# Mutating a nanobody against a Nocardioides 4'-phosphopantetheinyl transferase

The target was a 4'-phosphopantetheinyl transferase from Nocardioides, possibly a single domain of it, and the binder was a 121-residue nanobody. All structures and binding effects described here were predicted by computation rather than measured.

Target sequence: MEREQLRALADAVFREEVGAVVVARLCPRCASGGHGRPVVRVASGRAPAVSVSYAPGLIAVAWSHEGPVGVDVEAAGPPVDGIDRREWTEVEAAFKAGGAVPLSALALPPAYVGTLAGGDDAQWRIAGPGAEPS

Starting nanobody: QVQLQESGGGLVQAGGSLRLSCAASGRTDSIDKYGWFRQAPGKEREFVAAIFGENGRTNYADSVKGRFTISRDNAKNTVYLQMNSLKPEDTAVYYCAARDDDDYYSRFNYWGQGTQVTVSS

Folding the sequences together gives this model.
């Protein structure tokens, strides 16, 4: 599944689960709209913190109204560049959250590994062909 | 469109120190993470250290914790690896790596040519 199709799935999850519309994707370093983190709006109140991660056939979306959040998913498999895939998802999720927040393993289909960085209120969902029960 | 050039490698005796540099050039404005990897003869490439964002969150392989320090000069687009208390098993080609802030992949996709570090006993 191509990047644009996965982005459309992520946008749908934000709309359906959070009531949020993705209004941009901004790189925090260069402010480019061509890559970067999603920016969302809600009909009323403060928009939550959000994070998105893509793997082949899968998107993961996380959000939190009370603090920072990060999510990272990968296809399961042997280490890449000498790094265990689950361990790298821990590093990436913590980085995306940008702060000291708890890490927890995501309960994903066996073809995937992933980590959520966020407090007790953080929620997450997956979508895409790889999210289907086997 | 990002070029990475390592420097600072060489021959050093066990217990010694070296400082590696990695200068980034080209379209570096979206780079938000750098890493160091190494490959010894006959072994697979392995992770050494990574540094994220401008505030310098770091992560290290267990084999180098307490001995190696990764740091970054954002103004110069340069990443450093300070290697102390070197051991013969640190002998390897050391590679600098970088990644755009891109939510599609979390892996490093720019790589330097490597610099040789040889630690003699």
């Amino acid at each position: 599944m191509e990047r644009e199709q996965l982005r459309a799935l992520a946008d749908a999850v934000f709309r359906e689960e959070v009531g949020a519309v993705v209004v941009a994707r901004l790189c925090p370093r260069c402010a480019s709209g061509g890559h970067g983190r999603p920016v969302v709006r809600v009909a009323s109140g403060r928009a939550p913190a959000v994070s998105v991660s893509y793997a082949p056939g899968l998107i993961a979306v996380a959000w939190s109204h009370e603090g920072p959040v990060g999510v990272d998913v990968e296809a399961a498999g042997p280490p890449v560049d000498g790094i265990d895939r689950r361990e790298w998802t821990e590093v990436e999720a913590a980085f995306k959250a940008g702060g000291a927040v708890p890490l927890s393993a995501l309960a994903l289909p066996p073809a995937y590994v992933g980590t959520l960085a966020g407090g007790d209120d953080a929620q997450w969902r997956i979508a895409g062909p790889g999210a289907e029960p086997s | 469109q990002v070029q990475l050039q390592e420097s600072g490698g060489g021959l050093v005796q066990a217990g010694g120190s070296l400082r590696l540099s990695c200068a980034a050039s080209g379209r570096t404005d979206s780079i938000d993470k750098y890493g160091w990897f190494r490959q010894a003869p006959g072994k697979e490439r392995e992770f050494v250290a990574a540094i994220f964002g401008e505030n310098g969150r770091t992560n290290y392989a267990d084999s180098v914790k307490g001995r190696f320090t990764i740091s970054r000069d954002n103004a110069k687009n340069t990443v450093y690896l300070q290697m102390n208390s070197l051991k013969p098993e640190d002998t390897a080609v050391y590679y600098c790596a970088a990644r755009d802030d891109d939510d599609y992949y979390s892996r490093f996709n720019y790589w330097g040519q490597g610099t040789q570090v040889t630690v003699s006993s």

The site on the target included a helical face bearing Trp88, Val91, Glu92 and Phe95. Around it lay helix residue Arg3, strand residues Arg37 and Glu74, and loops carrying Pro28, Arg29 and Val80 to Asp84.

Numbering is sequential along each chain and follows no antibody scheme. All mutations were in the nanobody's three binding loops (CDR1 to CDR3). Each mutant was made from, and compared with, the incumbent, meaning the best design up to that point.

## 1. D32H+G53P

Asp32 in CDR1 rested against target Arg29, which Gly53 in CDR2 only grazed. The mutant was predicted to bind better and became the incumbent. His32 packed on target Phe95, while Pro53 remained peripheral. Nanobody Lys33, Phe52 and Glu54 also gained contacts with the target helix. Closer engagement of that helix may explain the gain, though neither mutation was tested alone.

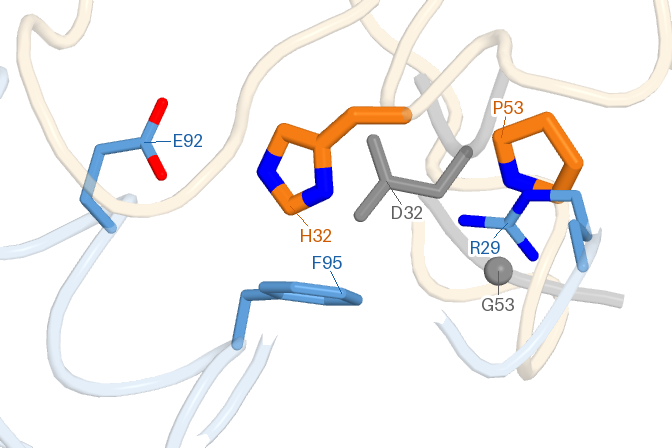
D32H+G53P near target Arg29, Glu92 and Phe95, with old side chains in gray, new ones in orange and target residues in blue. Each close-up shows one of several predicted models, with close polar atoms joined by dashes; the text goes by what most predictions agree on, which may be fewer bonds.

## 2. D103E+Y104K

In CDR3, Asp103 formed salt bridges with target Arg3 and Arg7, and Tyr104 packed on Arg3. Both touched target Tyr54. Predicted binding was worse, and the pair was dropped. No reliable pose emerged, so the cause remained uncertain.

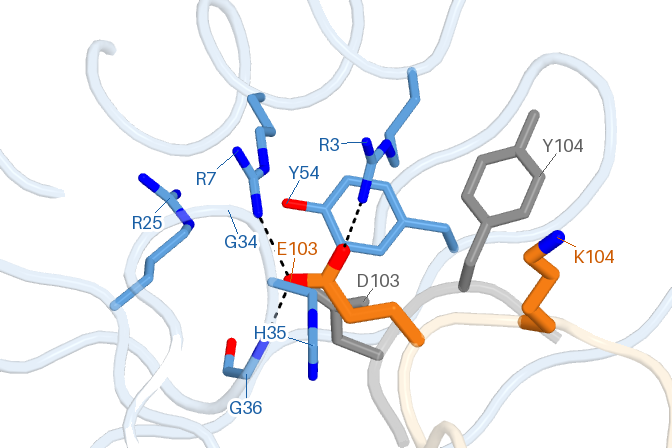
D103E+Y104K with target Arg3, Arg7 and Tyr54.

## 3. D29T+N55R

Asp29 in CDR1 brushed target Arg29 and Cys30, and Asn55 in CDR2 lay against target Phe95. This mutant was predicted to bind worse and was discarded. Thr29 stayed marginal. Arg55 hydrogen-bonded to the Phe95 backbone but came close to target Arg37, where repulsion between positive charges may have outweighed that bond.

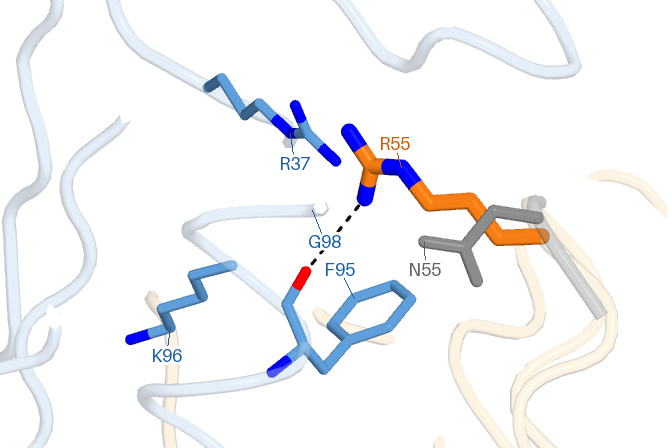
N55R with target Arg37, Phe95 and Lys96.

## 4. N59G+Y104V+S106M

Asn59 in CDR2 touched target Val91, and Tyr104 lay on target Arg3 and Tyr54. Ser106 in CDR3 hydrogen-bonded to target Glu74 and, through a backbone bond, to Trp88. The triple mutant was predicted to bind far worse and was rejected. Its placement was uncertain. Lost packing at position 59 or crowding by methionine at 106 could have contributed.

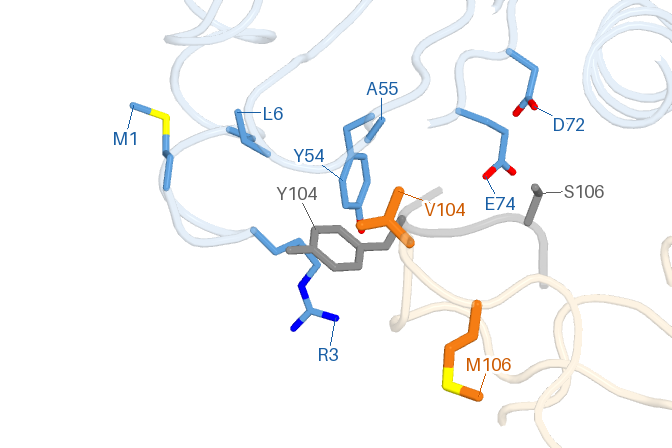
Y104V+S106M with target Arg3, Tyr54 and Glu74.

## 5. H32D+D101E+D103G

His32 packed on target Phe95. In CDR3, Asp101 paired with target Arg3, and Asp103 with both Arg3 and Arg7. The prediction was for far worse binding, so the incumbent stayed. The complex could not be modelled with confidence. Plausible costs were the loss of the histidine ring and of the charge at 103.

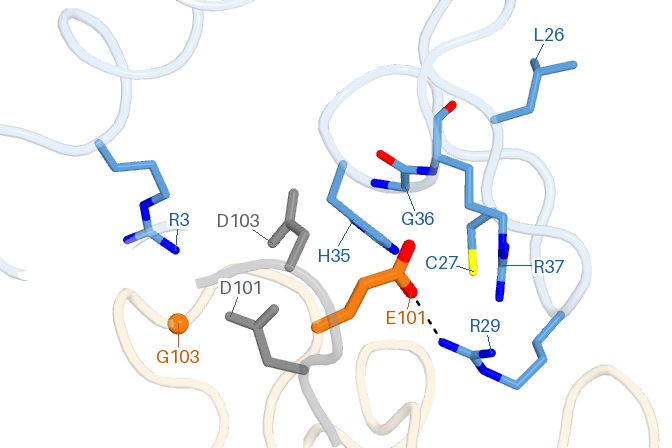
D101E+D103G with target Arg3, Arg29 and His35.

## 6. K33V

Lys33 in CDR1 packed on target Trp88 and formed a salt bridge with Glu92. With valine there, the nanobody was predicted to bind better, and the mutation was kept. Val33 touched Trp88 only lightly, but nanobody His32 now packed on Glu92 and Arg99 took over the salt bridge. Nanobody Tyr105 and Ser106 lost some contacts. The shorter side chain may have let its neighbors settle against the helix, so a salt bridge was not necessarily the best use of this position.

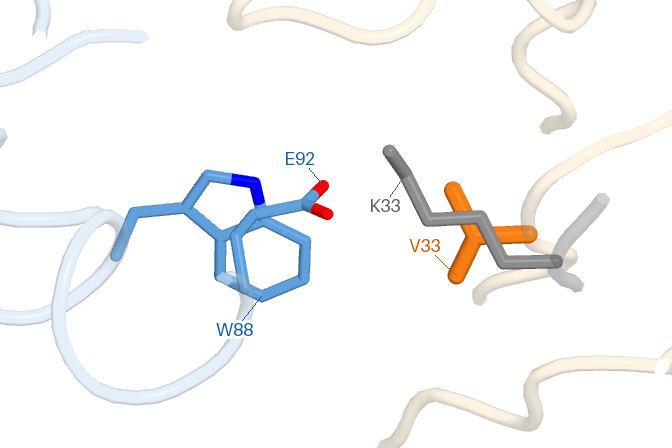
K33V with target Trp88 and Glu92.

## 7. P53N+Y104F

Pro53 skimmed target Arg29, while Tyr104 covered target Arg3 and Tyr54 to Pro56. The mutant was predicted to bind worse and was set aside. Asn53 made little contact, and Phe104 packed on target Arg3, Leu6 and Tyr54. Elsewhere, nanobody His32, Phe47 and Glu54 lost packing on target Glu92, Ile83 and Phe95, respectively. Removing the rigid proline may have loosened the fit, although the two effects could not be separated.

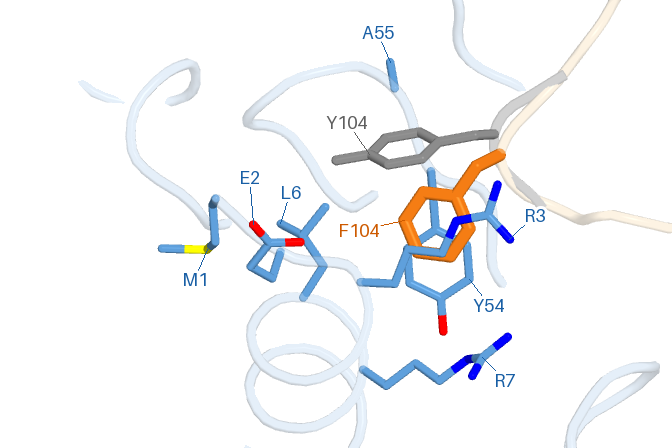
Y104F with target Arg3, Leu6 and Tyr54.

## 8. D102P

Asp102 in CDR3 made only glancing contact with target Arg3. Proline left predicted binding about the same and was not adopted. Pro102 brushed target His35 and Lys96. Nanobody Asp101 gained a salt bridge with Arg3, while His32 and Tyr104 lost some packing. These shifts may have cancelled out.

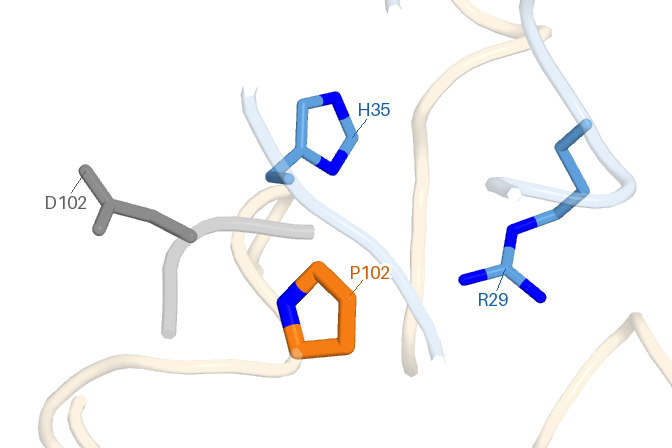
D102P with target Arg29 and His35, the old binder laid onto the new pose.

## 9. F52M+E54W+D101L

In CDR2, Phe52 packed on target Val91, Glu92 and Phe95, and Glu54 touched Pro28 and Phe95 while pairing with target Arg37. Asp101 grazed target Cys27 and His35. Together the mutations were predicted to bind far worse, and none was retained. No dependable pose was obtained. Giving up both an aromatic ring on the helix and a salt bridge was a likely cost.

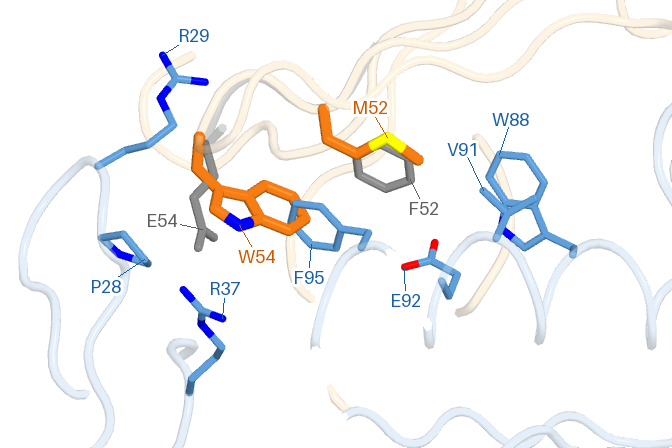
F52M+E54W with target Arg37, Val91, Glu92 and Phe95, the variant laid onto the earlier design's pose.

## 10. H32R

His32 hydrogen-bonded to target Glu92 and packed on both Glu92 and Phe95. The arginine mutant was predicted to bind far worse, and histidine stayed. The mutant had no well-defined position on the target. Although arginine complements glutamate in charge, its long side chain probably could not replace a compact ring that both stacked and hydrogen-bonded.

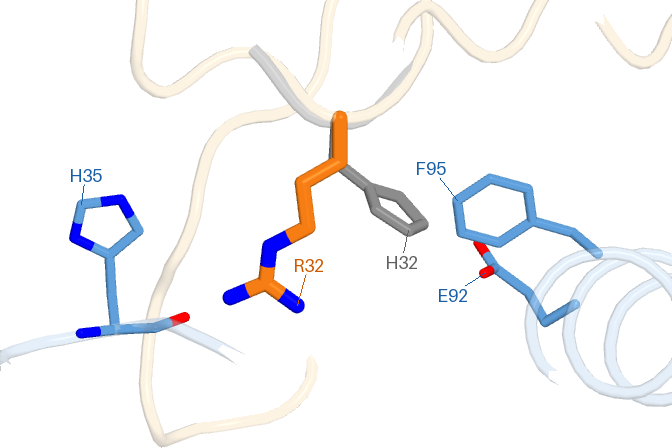
H32R with target His35, Glu92 and Phe95, the variant laid onto the earlier design's pose.

## 11. D101E

Asp101 lay at the edge of the interface, just reaching target Cys27 and His35. Lengthening it made no clear difference to predicted binding, and the incumbent stood. Glu101 packed on target Arg29, and nanobody Ser106 and Phe108 gained contacts with target Trp88 and Ile83. The position apparently accepted either acid, and extra contacts did not guarantee a gain.

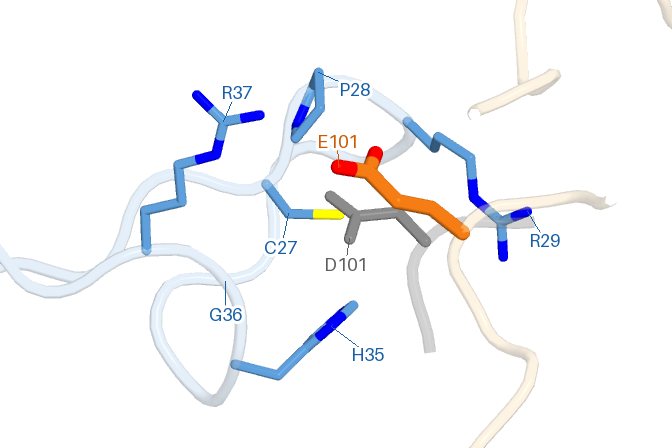
D101E with target Cys27, Arg29 and His35.

## 12. D29G+E54Y

Asp29 had slight contact with target Arg29. Glu54 lay against target Pro28 and Phe95 and formed its salt bridge with Arg37. Far worse binding was predicted, and both mutations were dropped. The pose was unreliable. Loss of the charge pair was a plausible cause, though glycine could also have made CDR1 more flexible.

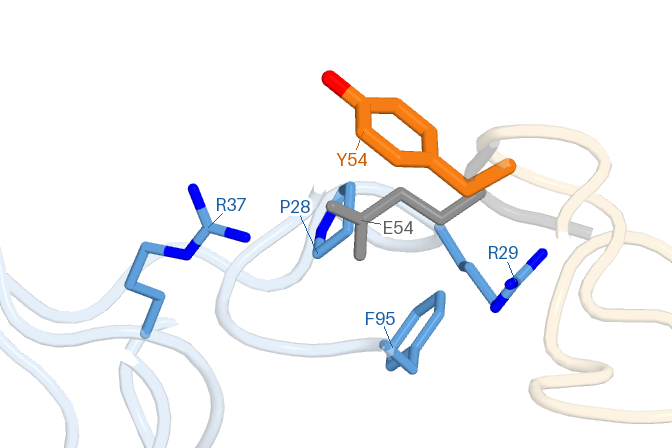
E54Y with target Pro28, Arg37 and Phe95.

## 13. F52Y+P53W+D103L

Phe52 sat on target Val91, Glu92 and Phe95, Pro53 grazed target Arg29, and Asp103 touched target Tyr54. This combination was predicted to bind far worse and was not pursued. No convincing complex was modelled. Added bulk at two adjacent CDR2 positions may have disturbed the fit against the helix, but no single mutation could be blamed.

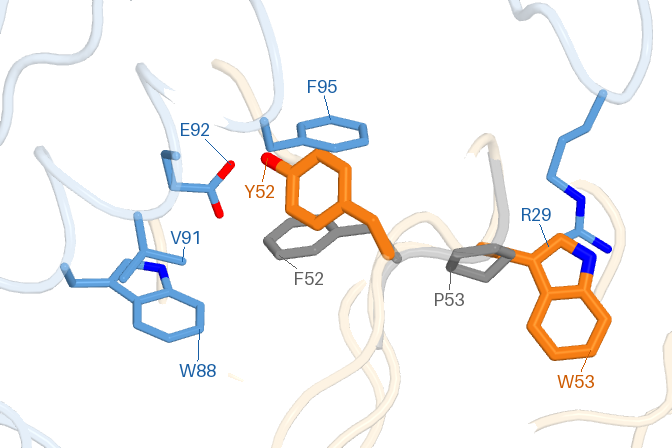
F52Y+P53W with target Arg29, Val91, Glu92 and Phe95, the variant laid onto the earlier design's pose.

## 14. T28W

Thr28 in CDR1 made a backbone hydrogen bond with target Arg29. The mutant was predicted to bind about as well as the incumbent, which was retained. Trp28 scarcely reached Arg29, suggesting that the large ring found little surface to cover.

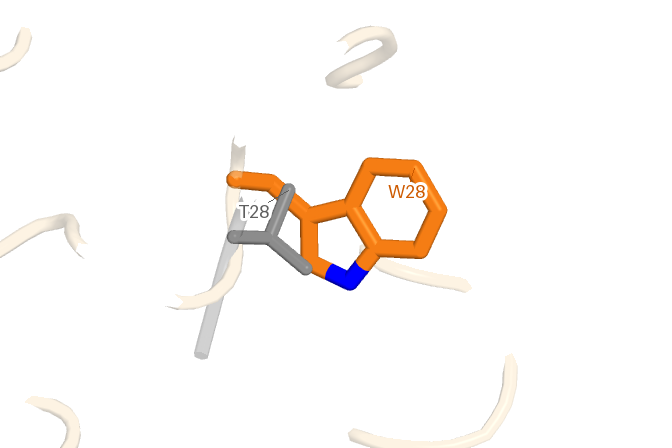
T28W, with no target residue close enough to be drawn.

## 15. R57S+F108Y

Arg57 in CDR2 packed on target Ala94 and Phe95, and Phe108 in CDR3 on target Trp88. The pair was predicted to bind worse and was discarded. Ser57 hardly reached Phe95, whereas Tyr108 kept the Trp88 contact. Nanobody His32 and Tyr104 also lost packing. Serine may have been too small to cover Phe95, or the tyrosine hydroxyl may have suited its nonpolar surroundings poorly.

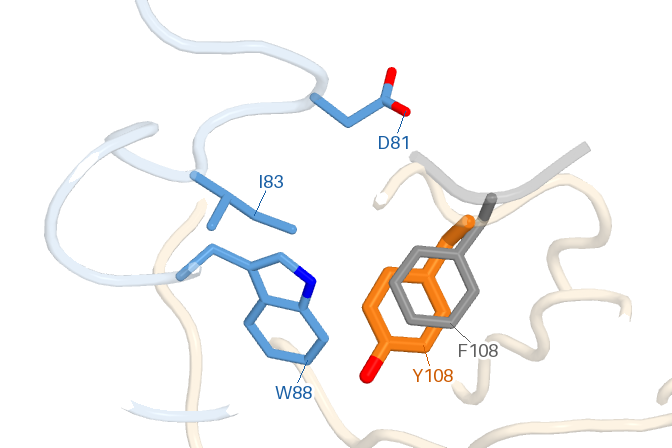
F108Y with target Asp81, Ile83 and Trp88.

## 16. R57V+S106P

Arg57 rested on target Ala94 and Phe95, while Ser106 touched and hydrogen-bonded to target Glu74. Predicted binding was better, and this mutant replaced the incumbent. Val57 packed on target Phe95 and Gly98, and Pro106 still touched Glu74 without the hydrogen bond. Valine offered nonpolar surface that Ser57 had lacked, and proline may have stiffened CDR3. Either could account for the gain.

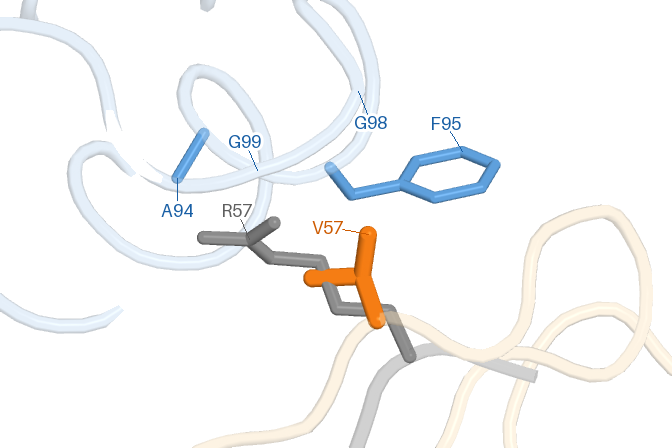
R57V with target Ala94, Phe95 and Gly98.

## 17. E54W

Glu54 packed on target Pro28 and Phe95 and paired with Arg37. Tryptophan alone was predicted to bind worse, so glutamate remained. Trp54 lay against Arg37 and Phe95, and framework Arg45 of the nanobody gained a salt bridge with target Asp81. The ring apparently did not compensate for the lost charge pair with Arg37, consistent with mutants 9 and 12.

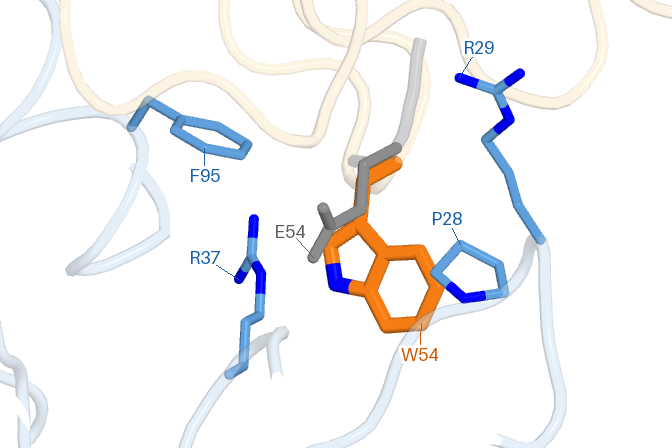
E54W with target Pro28, Arg37 and Phe95.

## 18. R99K+Y104R+Y105S

In CDR3, Arg99 formed a salt bridge with target Glu92, Tyr104 packed on target Arg3, and Tyr105 brushed target Val80. The mutant was predicted to bind better and became the incumbent. None of the three new residues kept a steady contact with the target, and nanobody Pro53 lost its packing on target Arg29. The contacts did not explain the gain, which may have reflected a change in loop shape.

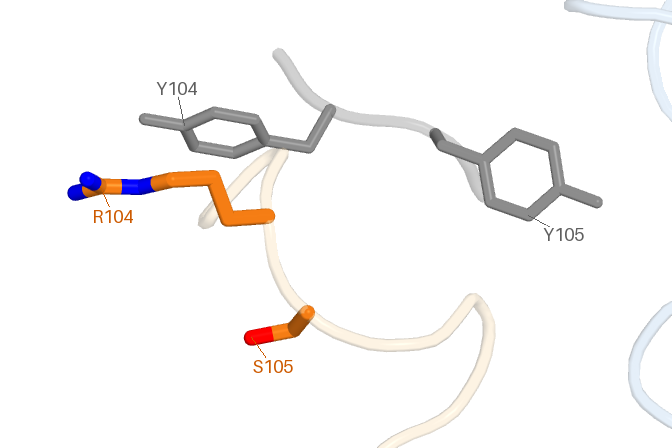
Y104R+Y105S, the old binder laid onto the new pose, with no target residue close enough to be drawn.

## The resulting design

Mutant 18 was the best overall and carried D32H+K33V+G53P+R57V+R99K+Y104R+Y105S+S106P. It was predicted to bind far better than the starting nanobody, and its interface was modelled with confidence.

Final nanobody: QVQLQESGGGLVQAGGSLRLSCAASGRTDSIHVYGWFRQAPGKEREFVAAIFPENGVTNYADSVKGRFTISRDNAKNTVYLQMNSLKPEDTAVYYCAAKDDDDRSPRFNYWGQGTQVTVSS

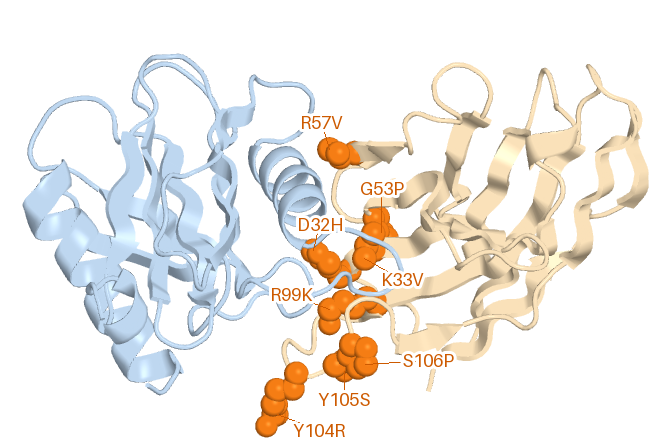
The whole final complex, with the target in pale blue, the nanobody in pale orange and side chains that differ from the start as orange spheres.

## What the predictions favored at this site

The predictions favored close packing on the target helix from Trp88 to Phe95. Nanobody His32 and Phe52 placed rings against target Glu92 and Phe95, with the histidine also hydrogen-bonding to Glu92. Compact nonpolar residues suited the flanks, with Val33 on target Trp88 and Val57 on Phe95. Nanobody Asn55 hydrogen-bonded to the Phe95 backbone, and Asn59 touched Val91. An aromatic group of Phe108 and framework Phe37, Phe47 and Trp111 covered target Asp81, Ile83 and Trp88, although the framework was never varied.

Complementary charges bordered this core. Nanobody Glu54, Asp101 and Asp103 paired with target Arg37, Arg29 and Arg3, respectively, and nanobody Arg107 with target Glu74. Of these, the case for an acid at 54 was the most direct. Prolines at 53 and 106 appeared in favored mutants, but only alongside other mutations.

The predictions argued against arginine at 32, lysine at 33, an aromatic residue at 54 and, less certainly, a positive charge at 55 near target Arg37. Single changes at the peripheral positions 28, 101 and 102 made little predicted difference, and salt bridges to target Glu92 appeared dispensable.